The starting design is a 120-residue nanobody modelled against a bacterial response regulator.

Target: MTANPFVILYVEDNDMIRESFAELLATADRRIVGVADGAGARAALREQHVDLLMTDINLPDGSGLDVAREALQQDPTLPVIVCSGNDLKDVARSLGPTVHPLMKPFDLDELEALIARLAR

Starting design: EVQLLESGGGEVQPGGSLRLSCAASGFTLRRFDMSWYRQAPGKQREWVSEIAFVGLLSYAESVKGRFTISRDNAKNTLYLQMSSLRAEDTAVYYCAKIKRSGGEKEPSHWGQGTLVTVKP

All structures and binding outcomes here are computed rather than measured, and reflect a model's assessment of the interface. Residues are numbered sequentially along each chain, not by an antibody scheme.

All three binding loops reach the target. In CDR1, Arg30 meets the target's helical residues Ser20, Glu23 and Leu24. Arg31 lies against Leu108 and forms salt bridges with Asp109 and Glu112 on another target helix, where the binder's Phe32 also touches Asp109. In CDR2, Phe53 and Val54 cover the target's Ile17, Ser20, Phe21 and Leu24. In CDR3, Arg100 runs along the target loop from Pro105 to Asp107.

## Variant 1: F32Y and G102E

With F32Y in CDR1 and G102E in CDR3, the variant comes out ahead in the prediction. Tyr32 rests against the target's Asp109 as phenylalanine does, and adds a hydrogen bond to it. Position 102 only grazes the target before and after. The new hydroxyl is a plausible source of the gain, although the replacements are not tested apart. Both are carried forward.

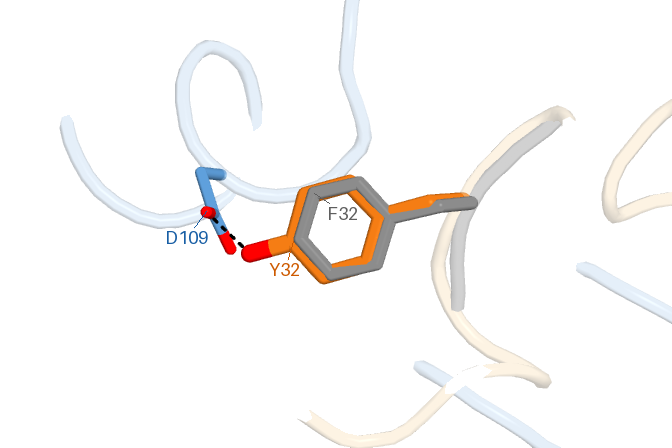
F32Y beside the target's Asp109, with the old side chain gray, the new one orange and target residues blue. Only one of the repeated predictions is pictured each time, with dashes for its possible hydrogen bonds; the text goes by what most predictions agree on, which may be fewer bonds.

## Variant 2: R30Y

R30Y is predicted to destabilize the complex severely and is dropped. In the best design so far, Arg30 of CDR1 forms a salt bridge with the target's Glu23 and leans on Leu24. With tyrosine, the model cannot place the binder reliably. A rigid, neutral ring is probably a poor substitute for a flexible, positive side chain beside this glutamate.

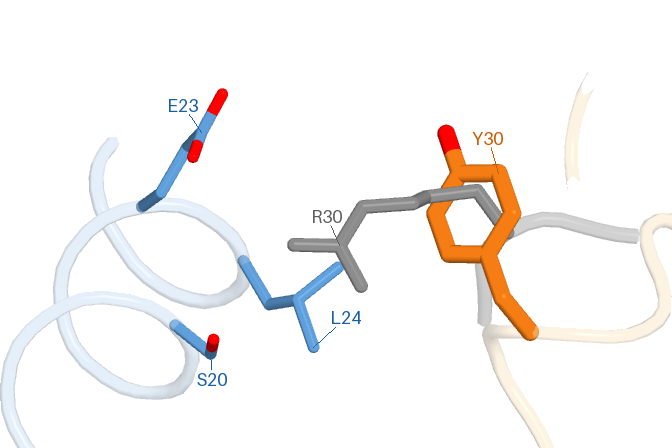
R30Y with the target's Ser20, Glu23 and Leu24.

## Variant 3: R30K and I98L

Combining R30K in CDR1 with I98L in CDR3 gives a much poorer predicted binder, and neither is kept. Arg30 pairs with the target's Glu23, whereas Ile98 scarcely reaches the target's Asp107. The variant has no dependable binding geometry. Lysine preserves the charge, so arginine's reach and shape may matter, but I98L could share the blame.

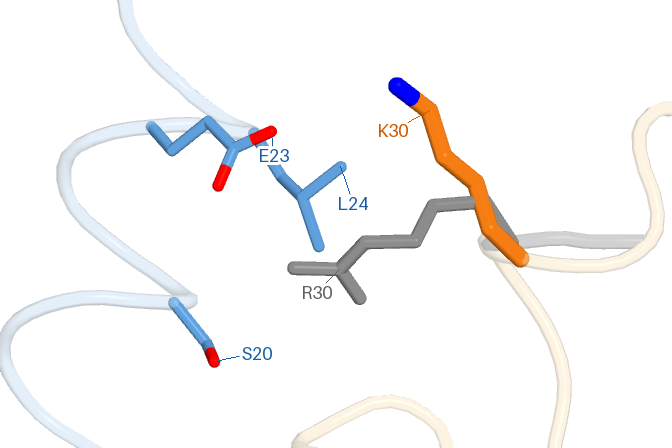
R30K, with the variant laid onto the earlier design's pose, near the target's Ser20, Glu23 and Leu24.

## Variant 4: R100L and E104I

The CDR3 replacements R100L and E104I leave the prediction about level, so the best design so far stands. Leu100 still lies against the target's Pro105 and Phe106, but the backbone hydrogen bond to Asp107 disappears. Position 104 goes from brushing Pro105 to having no consistent contact, and the binder's Arg31 loses its salt bridge to Asp109. Arginine thus seems dispensable at position 100, though the contacts do not explain why these losses cost so little.

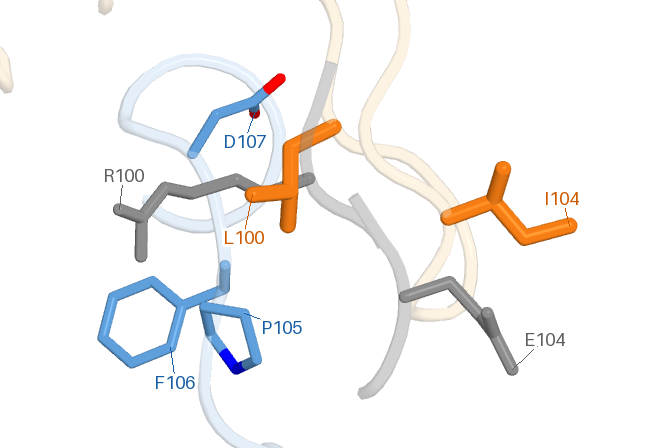
R100L and E104I with the target's Pro105, Phe106 and Asp107.

## Variant 5: Y32R and L56H

Y32R in CDR1 and L56H in CDR2 together come out far behind in the prediction and are discarded. Beforehand, Tyr32 hydrogen-bonds to the target's Asp109 and Leu56 sits against the target's Met16. Afterwards, the binder's placement is uncertain. Arginine might look a natural partner for aspartate, but it may fit badly here, or the more polar histidine may suit methionine poorly.

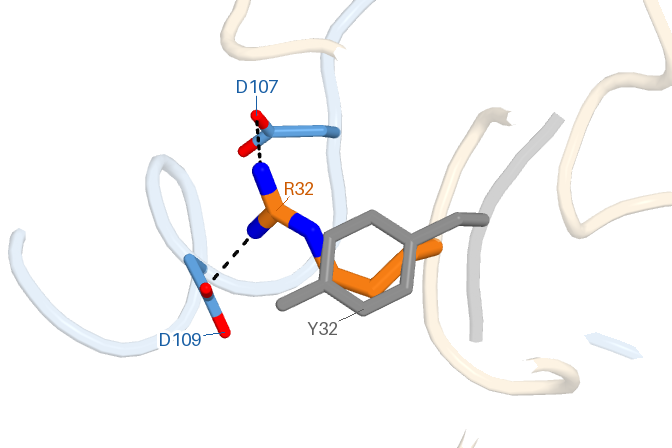
Y32R near the target's Asp107 and Asp109.

## Variant 6: G55M

G55M makes a far poorer predicted binder and is set aside. Gly55 in CDR2 only skims the target's Met16, yet with methionine no convincing complex emerges. Light contact does not always mean spare room. Glycine may allow a close approach, or a backbone turn that other residues adopt less easily.

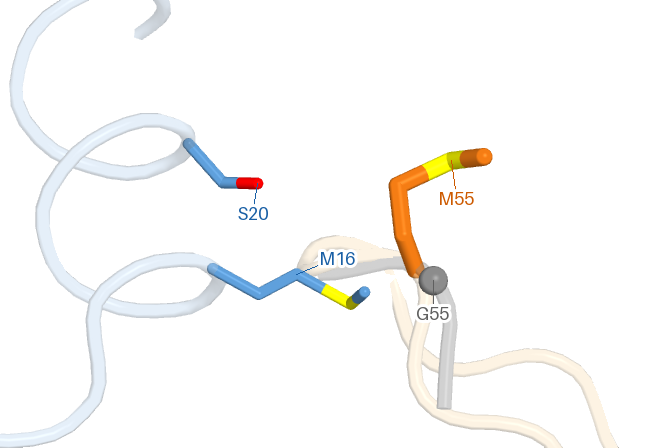
G55M beside the target's Met16 and Ser20.

## Variant 7: R31K

The replacement R31K is predicted to destabilize the complex greatly, so arginine stays. Arg31 in CDR1 lies along the target's Leu108 and pairs with Asp109, while the lysine variant cannot be positioned with confidence. Because nothing else changes, positive charge alone appears insufficient. Arginine's longer reach and flat guanidinium group, which donates hydrogen bonds in several directions, probably matter.

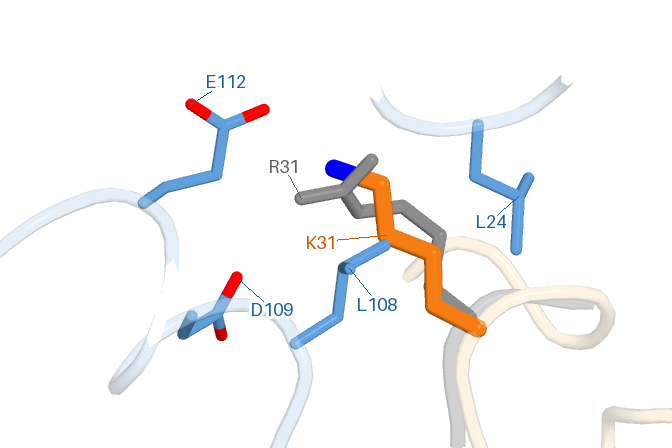
R31K among the target's Leu24, Leu108, Asp109 and Glu112.

## Variant 8: G55A and G103K

G55A in CDR2 with G103K in CDR3 falls far behind in the prediction, and both glycines remain. Gly55 lightly touches the target's Met16, and Gly103 brushes the target's Met103, Lys104 and Pro105. The variant yields no trustworthy arrangement to inspect. Either added side chain could crowd the interface or distort its loop, and the pair cannot tell us which.

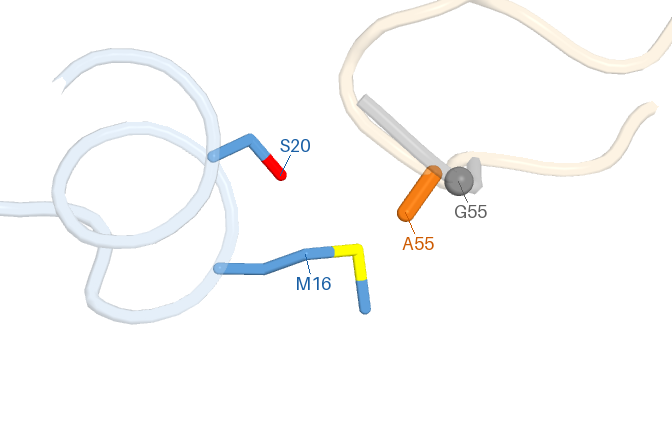
G55A, with the variant laid onto the earlier design's pose, near the target's Met16 and Ser20.

## Variant 9: L56F and E104I

L56F in CDR2 and E104I in CDR3 produce a better predicted binder, which becomes the best design so far. Where Leu56 contacts the target's Met16, Phe56 spans both Met16 and Ile17. Position 104 remains in marginal contact with the target's Pro105. Broader coverage of the hydrophobic helix surface is the likelier explanation, although this variant alone cannot assign the credit.

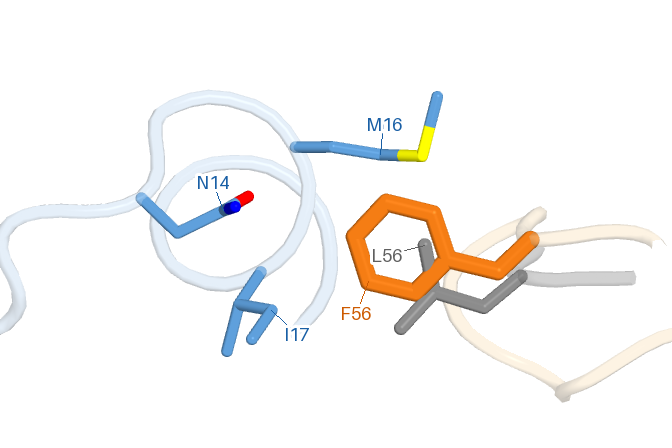
L56F with the target's Asn14, Met16 and Ile17.

## Variant 10: F56L

F56L, which restores leucine while retaining the binder's Ile104, comes out behind in the prediction. Leu56 loses the target's Ile17 and hardly reaches Met16. This comparison isolates position 56 and supports a contribution from phenylalanine itself, presumably because its ring buries more nonpolar surface. Phe56 is kept.

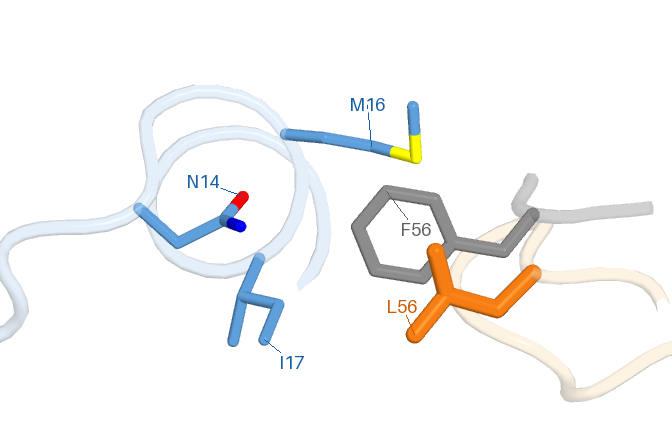
F56L with the target's Asn14, Met16 and Ile17.

## Variant 11: F53A and F56T

Together, F53A and F56T are predicted to destabilize the complex sharply, and neither is adopted. These CDR2 rings cover neighbouring parts of a target helix, Phe53 over Phe21 and Leu24, and Phe56 over Met16 and Ile17. Without them the model finds no reliable fit. Alanine and threonine are probably too small to cover this patch, though their separate costs are unknown.

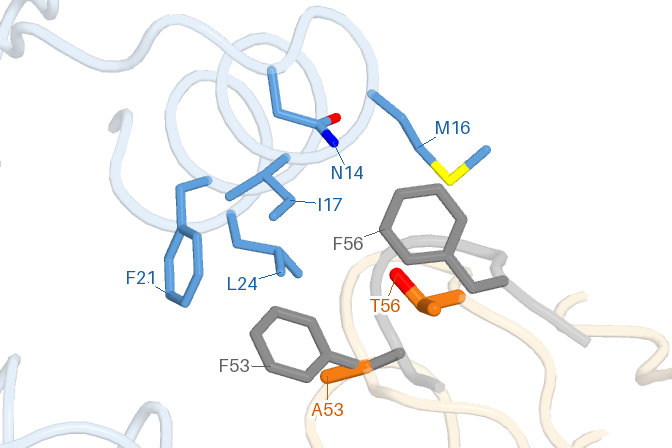
F53A and F56T with the target's Met16, Ile17, Phe21 and Leu24.

## Variant 12: R100S

R100S in CDR3 comes out far ahead in the prediction and is carried forward. Serine preserves arginine's contacts with the target's Pro105, Phe106 and Asp107, including backbone hydrogen bonding to Asp107.

The differences lie elsewhere. The binder's Gly103 gains a backbone-to-backbone hydrogen bond with Pro105, and its Glu102 gains a backbone hydrogen bond to the target's Glu110. Its Arg31 gives up the salt bridge with Asp109 and bonds to the backbone of the target's Leu24. A small side chain at position 100 may let CDR3 settle more snugly against the target loop.

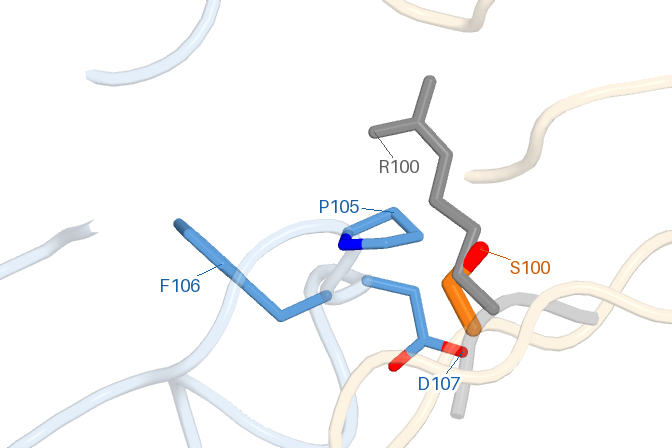
R100S beside the target's Pro105, Phe106 and Asp107.

## Variant 13: R30W

R30W gives a much poorer predicted binder and is not retained. Tryptophan keeps this CDR1 position against the target's Leu24 but loses arginine's hydrogen bond to Ser20 and salt bridge with Glu23. The neighbouring Arg31 also loses its bonds to the target's Leu24 backbone and Glu112. As with tyrosine, aromatic bulk seems unable to replace the polar interactions.

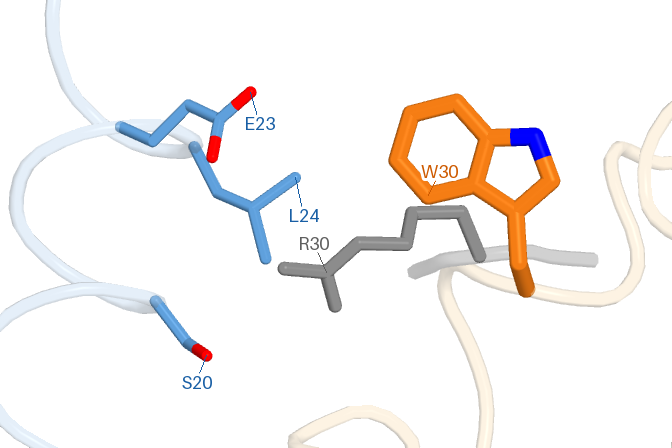
R30W with the target's Ser20, Glu23 and Leu24.

## Variant 14: R31F

With R31F, the design drops far behind in the prediction, so CDR1 stays as it is. Arg31 now links the target's Leu24 backbone, Leu108 and Glu112, whereas the variant has no well-defined binding position. Phenylalanine could in principle lie against leucine, but its ring offers neither a charge nor a hydrogen-bond donor. Taken with the lysine result, this suggests a need for both arginine's charge and its geometry.

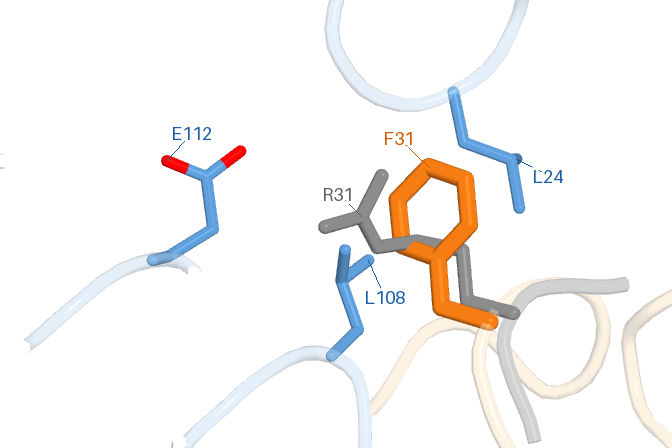
R31F near the target's Leu24, Leu108 and Glu112.

## Variant 15: V54L and S101K

V54L in CDR2 plus S101K in CDR3 is predicted to destabilize the complex strongly, and both are dropped. Leu54 retains valine's contacts with the target's Ile17 and Phe21 but loses Ser20, and the binder's Arg30 also loses its hydrogen bond to that serine. Lys101 rests against the target's Glu110, which Ser101 only grazes. The larger leucine may shift the binder on the helix, although a cost from lysine cannot be excluded.

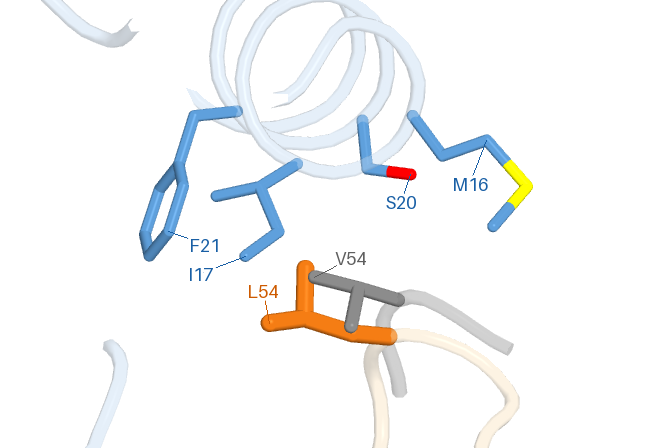
V54L among the target's Met16, Ile17, Ser20 and Phe21.

## Variant 16: F53L and S100A

F53L in CDR2 and S100A in CDR3 make little difference to the prediction, and the best design so far is unchanged. Leu53 keeps the target's Phe21 but loses Leu24 and Leu108. Ala100 reproduces serine's contacts with the target loop, including the backbone bonding to Asp107. This suggests that small size matters more than the hydroxyl at position 100, though opposing effects of the two replacements could cancel.

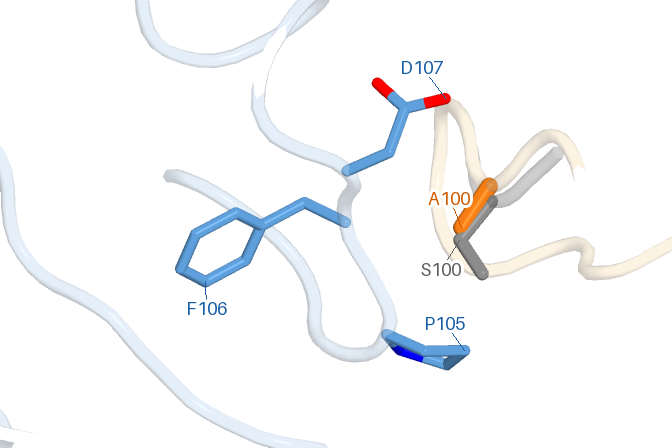
S100A beside the target's Pro105, Phe106 and Asp107.

## Variant 17: V54R and I98T

A far poorer predicted binder results from V54R in CDR2 with I98T in CDR3, and neither is kept. Val54 nestles against the target's Ile17, Ser20 and Phe21, while Ile98 makes no lasting target contact. The variant's placement is too uncertain to interpret. A long, charged side chain probably fits this compact, largely nonpolar site badly, but threonine might also disturb CDR3.

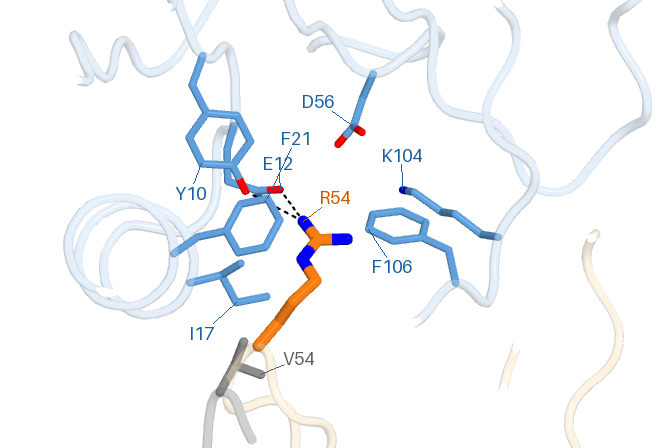
V54R with surrounding target residues, including Ile17, Phe21 and Phe106.

## Variant 18: F53L and G103L

Pairing F53L in CDR2 with G103L in CDR3 puts the variant far behind in the prediction, and it is discarded. Leu53 only brushes the target's Phe21 and Leu24. Leu103 meets the target's Met103 but lacks glycine's backbone bond to Pro105. The binder's Arg31 and Glu102 also lose their hydrogen bonds to Leu24 and Glu110, respectively. Since F53L is tolerated alongside S100A, suspicion falls more on G103L.

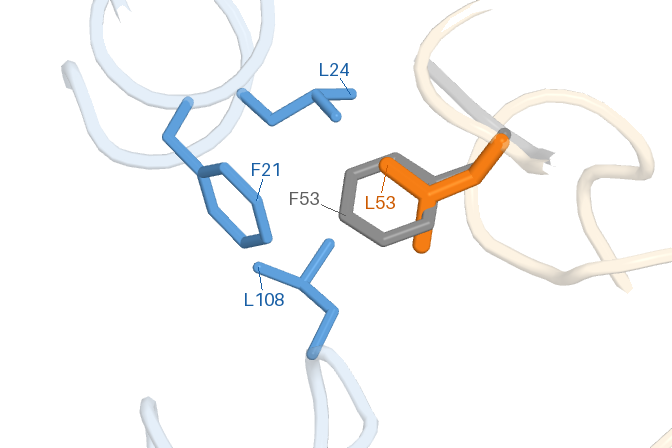
F53L with the target's Phe21, Leu24 and Leu108.

## Variant 19: G103L

G103L alone is predicted to destabilize the complex severely, so glycine stays. Leucine trades the backbone bond with the target's Pro105 for glancing contacts with Gly85, Lys104 and Pro105. The binder's Glu102 picks up a backbone bond to Pro105 but loses its bond to Glu110. Its Ser100 no longer rests against Asp107, and its Arg31 releases the Leu24 backbone. This replacement is enough for a large predicted loss, probably because the added bulk forces CDR3 to rearrange.

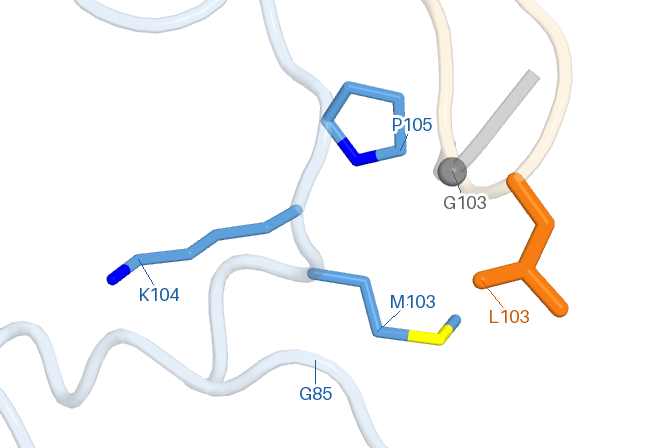
G103L near the target's Gly85, Met103, Lys104 and Pro105.

## The final design and the target's preferences

The best design overall is variant 12, which carries F32Y, L56F, R100S, G102E and E104I. It is a far better predicted binder than the start, and its interface is modelled with confidence.

Final design: EVQLLESGGGEVQPGGSLRLSCAASGFTLRRYDMSWYRQAPGKQREWVSEIAFVGFLSYAESVKGRFTISRDNAKNTLYLQMSSLRAEDTAVYYCAKIKSSEGIKEPSHWGQGTLVTVKP

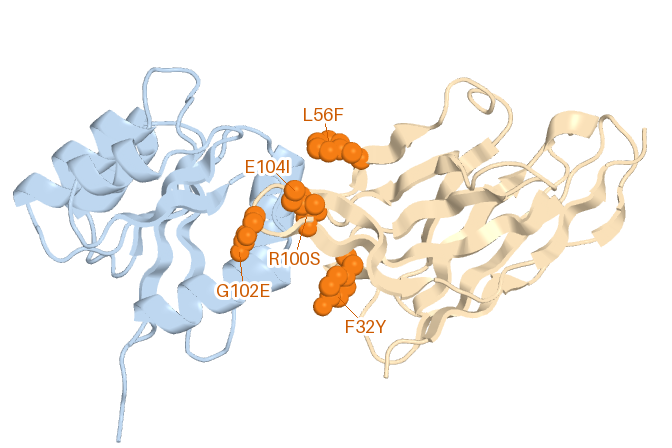
The whole final complex, with the target pale blue, the binder pale orange and side chains that differ from the start as orange spheres.

In CDR1, the predictions favor arginine at positions 30 and 31, where it combines contact with target leucines and salt bridges to Glu23 and Glu112. Tyrosine at 32 supplies a hydrogen bond to the target's Asp109, though its benefit is seen only together with G102E.

In CDR2, they favor hydrophobic coverage of the target helix from Met16 to Leu24. That means phenylalanine at 56, compact valine at 54 and a large nonpolar residue at 53, where phenylalanine reaches more of the target than leucine.

In CDR3, they favor backbone hydrogen bonding to the target's Pro105 and Asp107, with a small residue at 100 and glycine at 103. The binder's Glu102 and Ile104 are carried along without separate evidence of benefit.

The predictions argue against aromatic residues at 30 or 31, lysine at 31 and possibly 30, shrinking both CDR2 rings at once, and adding bulk at Gly55 or Gly103.